A surface that mixes greasy side chains with charged ones asks two things of a binder: it must cover the nonpolar atoms closely, yet leave no polar group cut off from water without a partner. This mostly helical site on a hemoglobin from Alphaproteobacteria posed that problem, with aromatic and methionine side chains lying among arginines and exposed backbone.

The target sequence: MSAAATDTTKASLFDRIGGEAGVRDVVERFYDLMEHDPTYADLRAMHDADLLPMRVSLTQFLSAWLGGPRTWFEERPGACIMSAHRAMPIDRRTAAQWVHAMSRAMAESRVEPELGTQMQQAFLRMANGMMMR

The starting design, a 73-residue minibinder: MSKKELVAKELFGVIFQGQFSFSEEEYVKIIMRTFKRNNINVSEEDVRKIVKKYMESGDVDKLYDDLKKLLFQ

Every effect described rests on a computer model's rating of the interface, so structures and outcomes alike were computed, not measured.

At the start, the binder laid Phe12 and Phe16 of its first helix, and Phe20 of the following loop, against the target. Its Glu26 and Asp61 formed salt bridges with target Arg70 and Arg125, respectively. Each candidate carried substitutions in the best binder so far, called the template, and was compared with it.

## Candidate 1

Lys9Trp + Gln17Met + Ile30Ala ranked higher than the starting design. In helix 1, Lys9 had hydrogen-bonded to the backbone of target Gly129 and Met130; tryptophan kept the Gly129 bond and leaned on Met82. Methionine at 17 retained target Phe73 and exchanged Phe61 and Cys80 for Ile81. Ala30, in helix 2, gave up a marginal contact. A better match of nonpolar surfaces may explain the gain, though no substitution was isolated. All three entered the template.

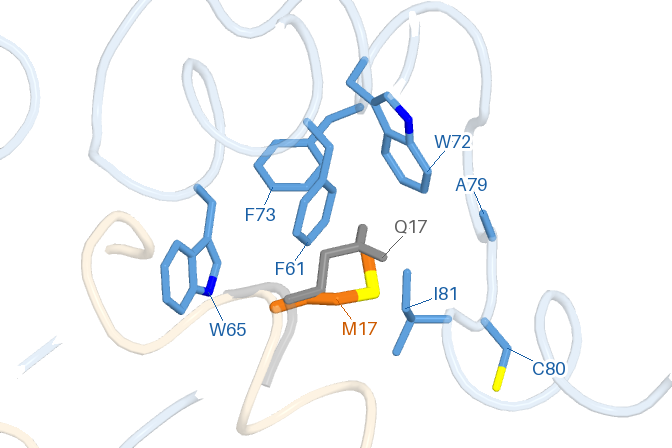
Gln17Met near target Phe61, Phe73, Cys80 and Ile81, with the old side chain gray, the new one orange and target residues blue. The close-ups each come from a single predicted structure, whose polar contacts are dashed; the text counts only contacts that most of the models share.

## Candidate 2

Phe12Tyr + Glu26Pro brought a large predicted loss, and the model could not place the binder reliably. Phe12 had rested on target Met82, Arg125, Met126 and Gly129, where an added hydroxyl might lack a partner. Proline removed the charge that paired with target Arg70 and may also have distorted helix 2.

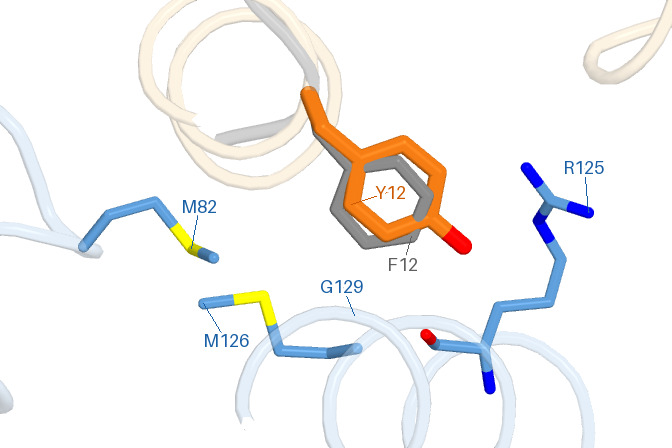
Phe12Tyr, laid onto the template's pose, with target Met82, Arg125, Met126 and Gly129.

## Candidate 3

Phe16Leu + Arg33Lys ranked about level with the template, which stayed in place. Phe16 had occupied a hydrophobic pocket formed by target Phe61, Trp65, Ile81, Ala122, Phe123 and Met126. Leucine reached only Arg125 and Met126 but preserved the backbone hydrogen bond to Trp65. In helix 2, Lys33 loosened a contact with target Gly78. New contacts from binder Trp9 to target Ser83 and binder Met17 to target Ala79 perhaps compensated.

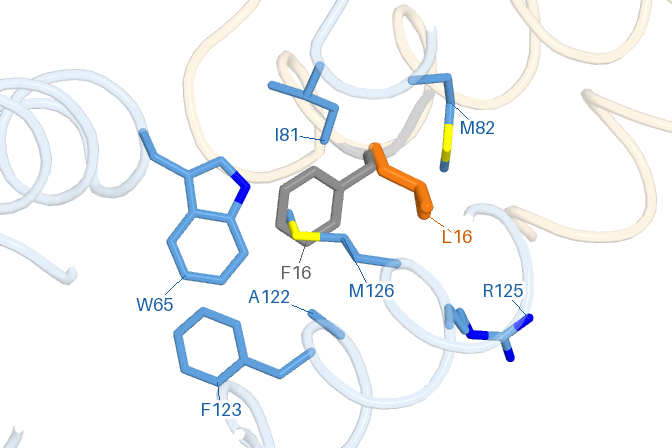
Phe16Leu with target Trp65, Ile81, Phe123, Arg125 and Met126.

## Candidate 4

Glu10Arg + Gly13Phe + Val60Asp made a poorer predicted binder. Arg10 lost the glutamate's contact with target Cys80. Phe13 reached target Phe61, Ile81 and Met126, and Asp60, in helix 4, turned a contact with target Arg125 into a salt bridge. However, binder Trp9 and Ser21 lost hydrogen bonds to the target backbone, suggesting that a ring in place of glycine had nudged helix 1 out of position.

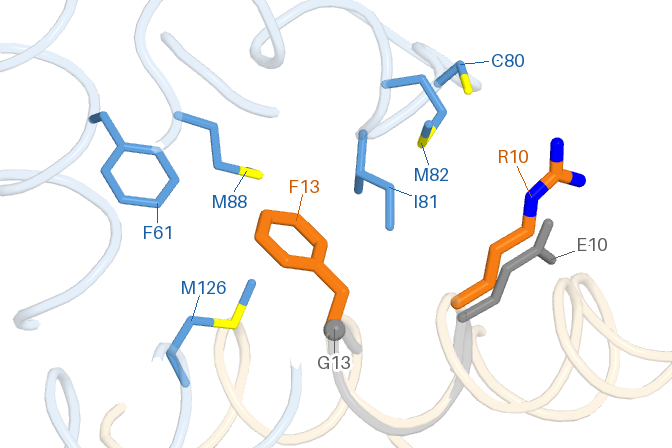
Gly13Phe and Glu10Arg near target Phe61, Cys80, Ile81 and Met126.

## Candidate 5

With Glu10Arg + Phe16Ile + Phe20Ser, the design ranked far lower and had no dependable bound arrangement. Phe20 had covered target Leu13, Trp65, Leu66, Gln118 and Ala122, a largely nonpolar patch that small, polar serine would leave bare. Shrinking the pocket residue and reversing the charge at 10 may have compounded the loss.

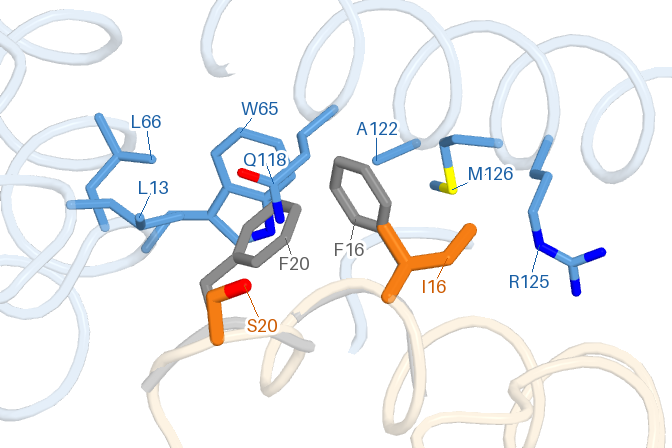
Phe16Ile and Phe20Ser, laid onto the template's pose, with target Leu13, Trp65, Leu66 and Met126.

## Candidate 6

A large predicted loss followed Trp9Tyr + Phe16Leu + Met17Glu. Tyr9 traded the hydrogen bond to target Gly129 for one to the Met82 backbone, and Leu16 again left most of the pocket. Glu17 bonded to the backbone of target Ile81 but placed a charge against Phe61 and Phe73. Since Leu16 had been tolerated in candidate 3, suspicion fell on its companions, particularly a carboxylate shielded from water.

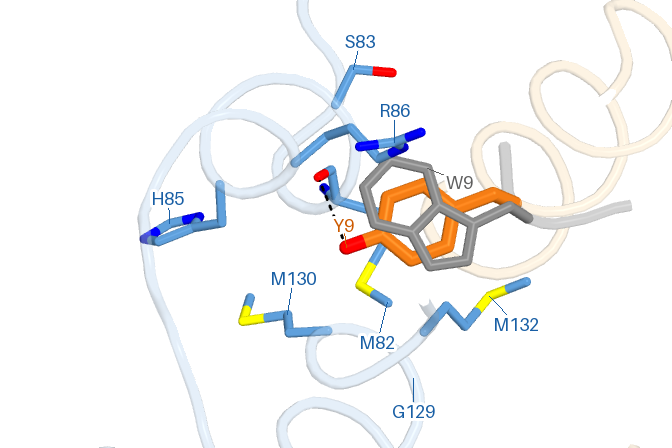
Trp9Tyr with target Met82, Arg86, Gly129, Met130 and Met132.

## Candidate 7

Trp9Tyr + Gly13Tyr + Met17Leu ranked lower. Tyr9 touched only target Met130, forfeiting tryptophan's hydrogen bond, and Leu17 moved from target Phe73 and Ile81 to Phe61. Tyr13 met target Ile81, His85 and Met126. As in candidate 4, a ring at 13 gained contacts while neighbors lost theirs, consistent with crowding.

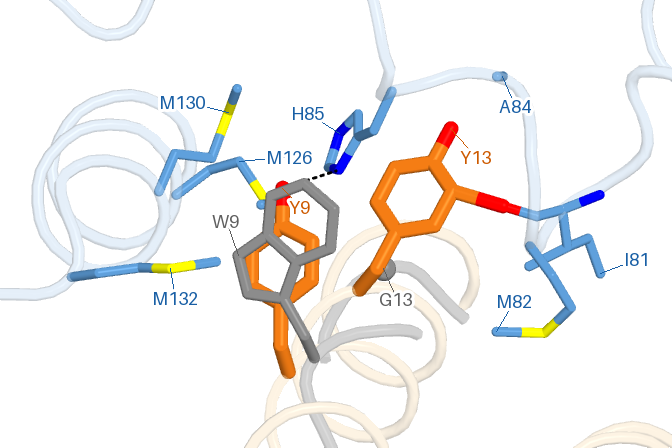
Trp9Tyr and Gly13Tyr near target Ile81, Met82, His85, Met126 and Met130.

## Candidate 8

The pair Phe12Asp + Phe16Tyr gave a predicted loss. Tyrosine reproduced the pocket contacts of Phe16, whereas aspartate only grazed target Met82 and Gly129 and formed no salt bridge with nearby Arg125. Binder Val60 also parted from that arginine. The cost could have come from a charge facing nonpolar surface, a hydroxyl in the pocket, or both.

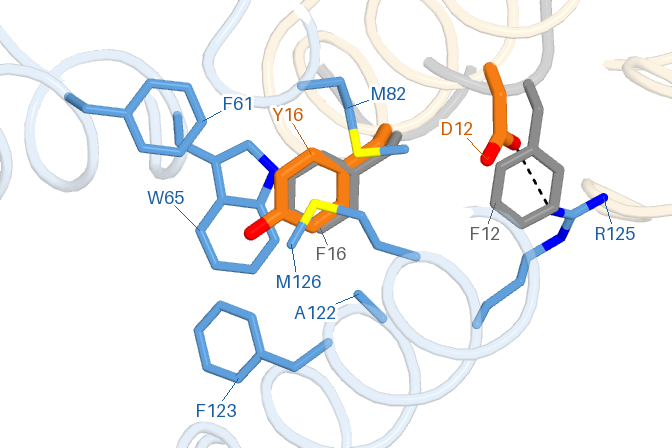
Phe16Tyr and Phe12Asp with target Phe61, Trp65, Met82, Arg125 and Met126.

## Candidate 9

Trp9Phe + Phe16Arg produced a much poorer predicted binder, whose position on the target was uncertain. Phenylalanine lacks the ring NH with which tryptophan can hydrogen-bond to backbone such as that of target Gly129. Arginine brought a positive charge to the hydrophobic pocket, close to target Arg125, plausibly the heavier penalty.

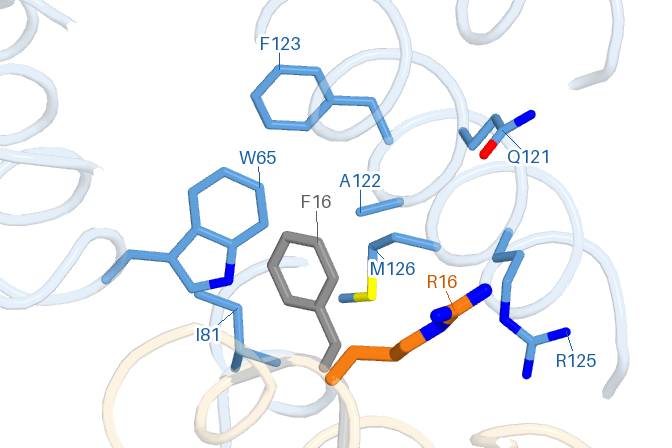
Phe16Arg, laid onto the template's pose, with target Trp65, Ile81, Phe123, Arg125 and Met126.

## Candidate 10

Phe20Asn + Asp61Glu ranked far below the template, and no trustworthy complex emerged. In helix 4, glutamate kept the charge that had paired with target Arg125, although with a longer reach. Asparagine was the more drastic change and the likelier cause, offering a polar amide to the patch around target Leu13, Trp65 and Leu66.

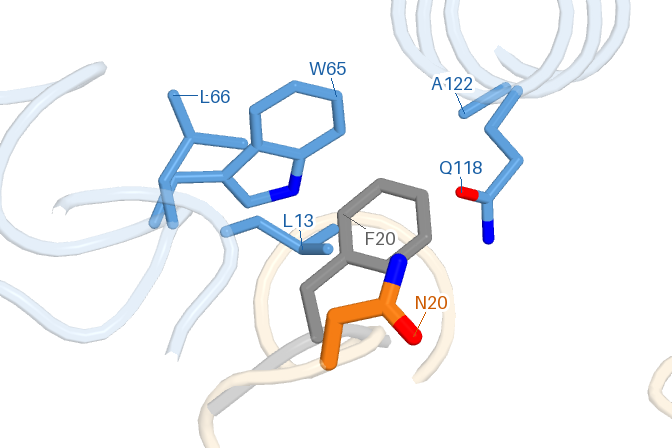
Phe20Asn, laid onto the template's pose, with target Leu13, Trp65, Leu66, Gln118 and Ala122.

## Candidate 11

For Phe12Arg + Phe16Ile, the predicted loss was large. Arg12 merely brushed target Arg125 and Gly129, while Ile16 withdrew from most of the pocket and made the same contacts as leucine had in candidate 3. That resemblance pointed toward repulsion between the two arginines, although isoleucine's different branching could also have mattered.

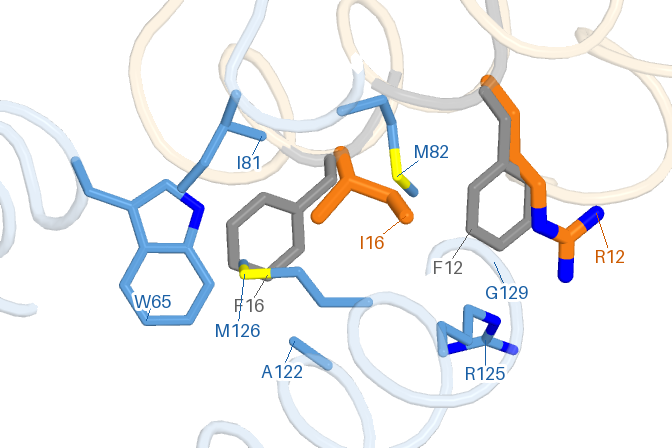
Phe16Ile and Phe12Arg with target Trp65, Met82, Arg125, Met126 and Gly129.

## Candidate 12

Glu10Val + Gln19Phe + Glu26Trp ranked much lower, leaving the binding geometry unresolved. Valine replaced the acid beside target Cys80, phenylalanine added bulk where Gln19 of helix 1 had skimmed target Ala122, and tryptophan could not maintain the salt bridge to target Arg70. Removing two acids probably suited this arginine-bearing surface poorly.

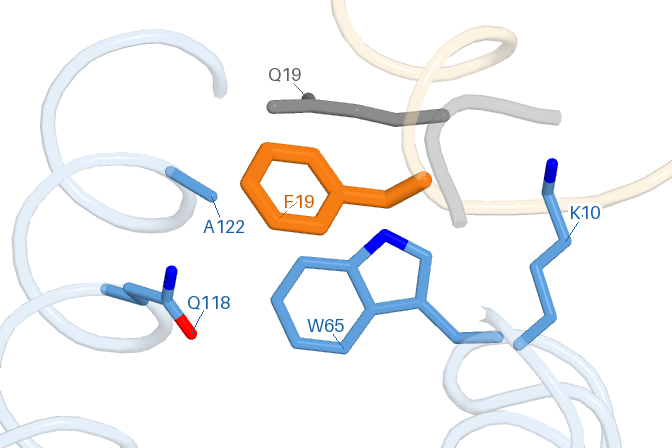
Gln19Phe with target Lys10, Trp65, Gln118 and Ala122.

## Candidate 13

Phe12Ile + Asn41Asp yielded a better predicted binder. Of the phenylalanine's partners, isoleucine kept only target Gly129, and loop position 41 had no lasting target contact before or after. Elsewhere, binder Glu10 gained a salt bridge with target Arg86. A smaller residue at 12 may have let the helix settle differently, or the added negative charge may have helped at a distance; the contacts did not decide the matter. Both substitutions were carried into the template.

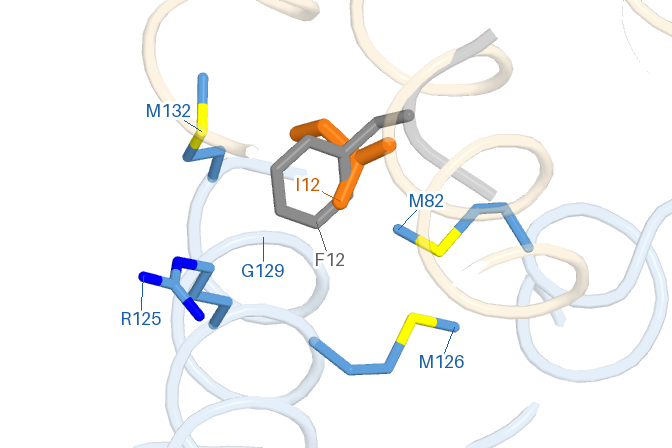
Phe12Ile with target Met82, Arg125, Met126, Gly129 and Met132.

## Candidate 14

Phe16Tyr + Met17Ile + Phe20Tyr led to a large predicted loss, with no reliable placement of the binder. Both rings that had flanked target Trp65 acquired hydroxyls, which are costly to bury unpaired. Isoleucine, shorter and stiffer than methionine, may also have fitted less well against target Phe73 and Ile81.

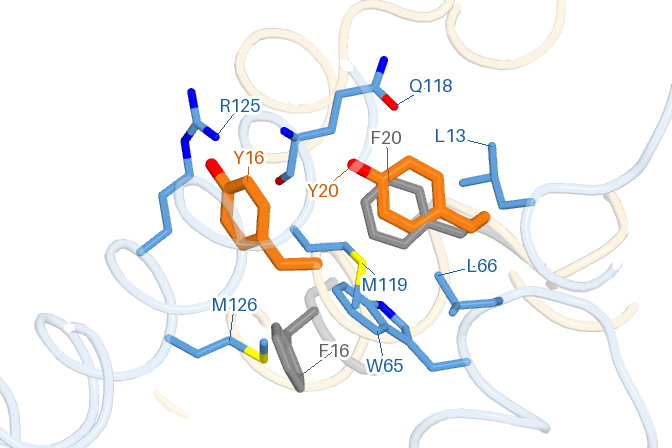
Phe20Tyr and Phe16Tyr with target Leu13, Trp65, Leu66, Arg125 and Met126.

## Candidate 15

Met1Ala + Ile12Leu + Phe22Asn was a far poorer predicted binder, and the model settled on no credible complex. In the template, Met1 had lain against target Arg133, Ile12 against Gly129 and the loop residue Phe22 against Phe73. Losing that aromatic pairing was a plausible cause, but the trimmed terminus and altered shape at 12 could not be excluded.

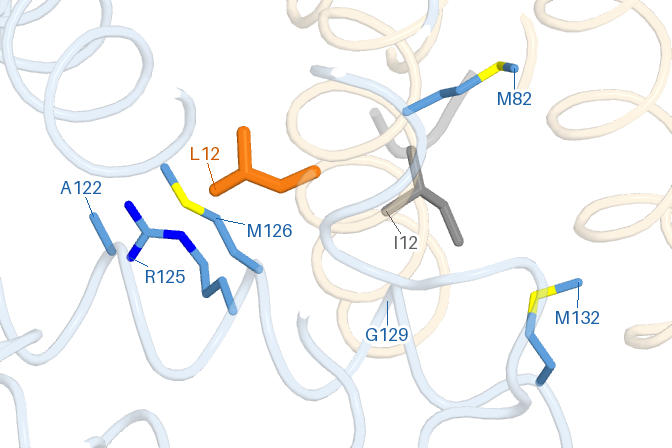
Ile12Leu with target Met82, Arg125, Met126 and Gly129.

## Candidate 16

Glu10Asp + Phe16Asn ranked far lower. Asp10 retained the contacts with target Cys80 and Arg86 and added a hydrogen bond to Ser83. Asn16 kept the backbone bond to target Trp65 and hydrogen-bonded to Arg125, but of the pocket residues it lay against only Met126. Binder Met1, Ile12 and Arg33 also lost contacts. New polar bonds apparently did not repay the loss of nonpolar burial.

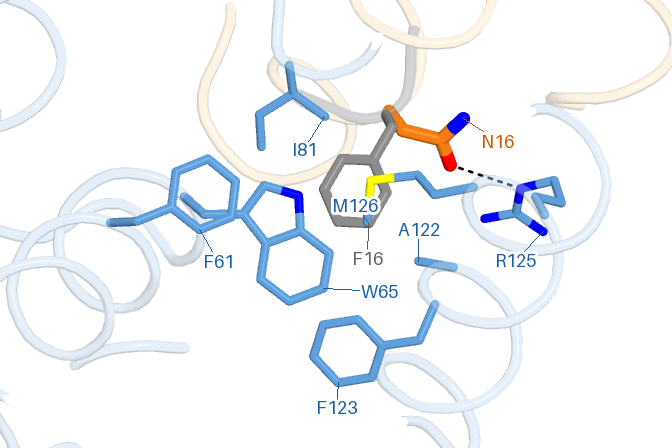
Phe16Asn with target Phe61, Trp65, Phe123, Arg125 and Met126.

## The resulting design

Candidate 13 was the best overall. Carrying Lys9Trp + Phe12Ile + Gln17Met + Ile30Ala + Asn41Asp, it ranked far higher than the start, and its interface was predicted with confidence.

The final sequence: MSKKELVAWELIGVIFMGQFSFSEEEYVKAIMRTFKRNNIDVSEEDVRKIVKKYMESGDVDKLYDDLKKLLFQ

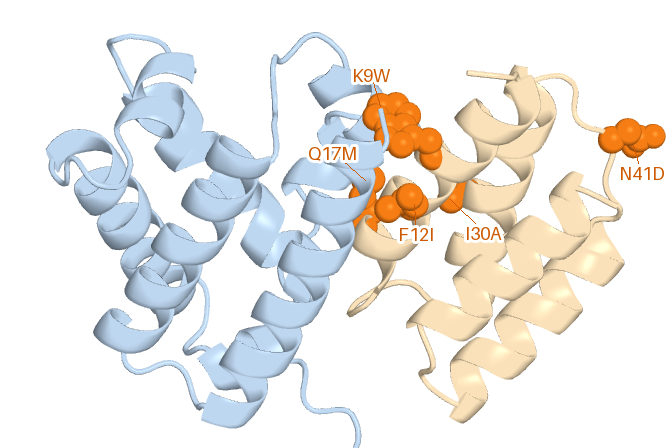
The whole final complex, with the target pale blue, the binder pale orange and side chains that differ from the start as orange spheres.

## What the target wants

The predictions favored a nonpolar core on the binder's first helix and adjoining loop: Phe16 in the pocket beside target Trp65, Phe20 over target Leu13 and Leu66, and Met17 and Phe22 against target Phe73. Leucine at 16 was tolerated in one combination, whereas every candidate that replaced Phe20 ranked far lower. Further along the helix, the favored arrangement had Trp9 combining bulk with a hydrogen bond to target Gly129, a compact isoleucine at 12 and glycine at 13. Around this core, binder Glu10, Glu26 and Asp61 answered target Arg86, Arg70 and Arg125, respectively.

The predictions disfavored polar or charged side chains at 12, 16 and 20, a charge at 17, rings at 13, and removal of the acids at 10 and 26. Because substitutions always came in groups, these preferences are inferences from combinations. Together they favored keeping the center nonpolar and uncrowded, with negative charges placed where the target's arginines could meet them.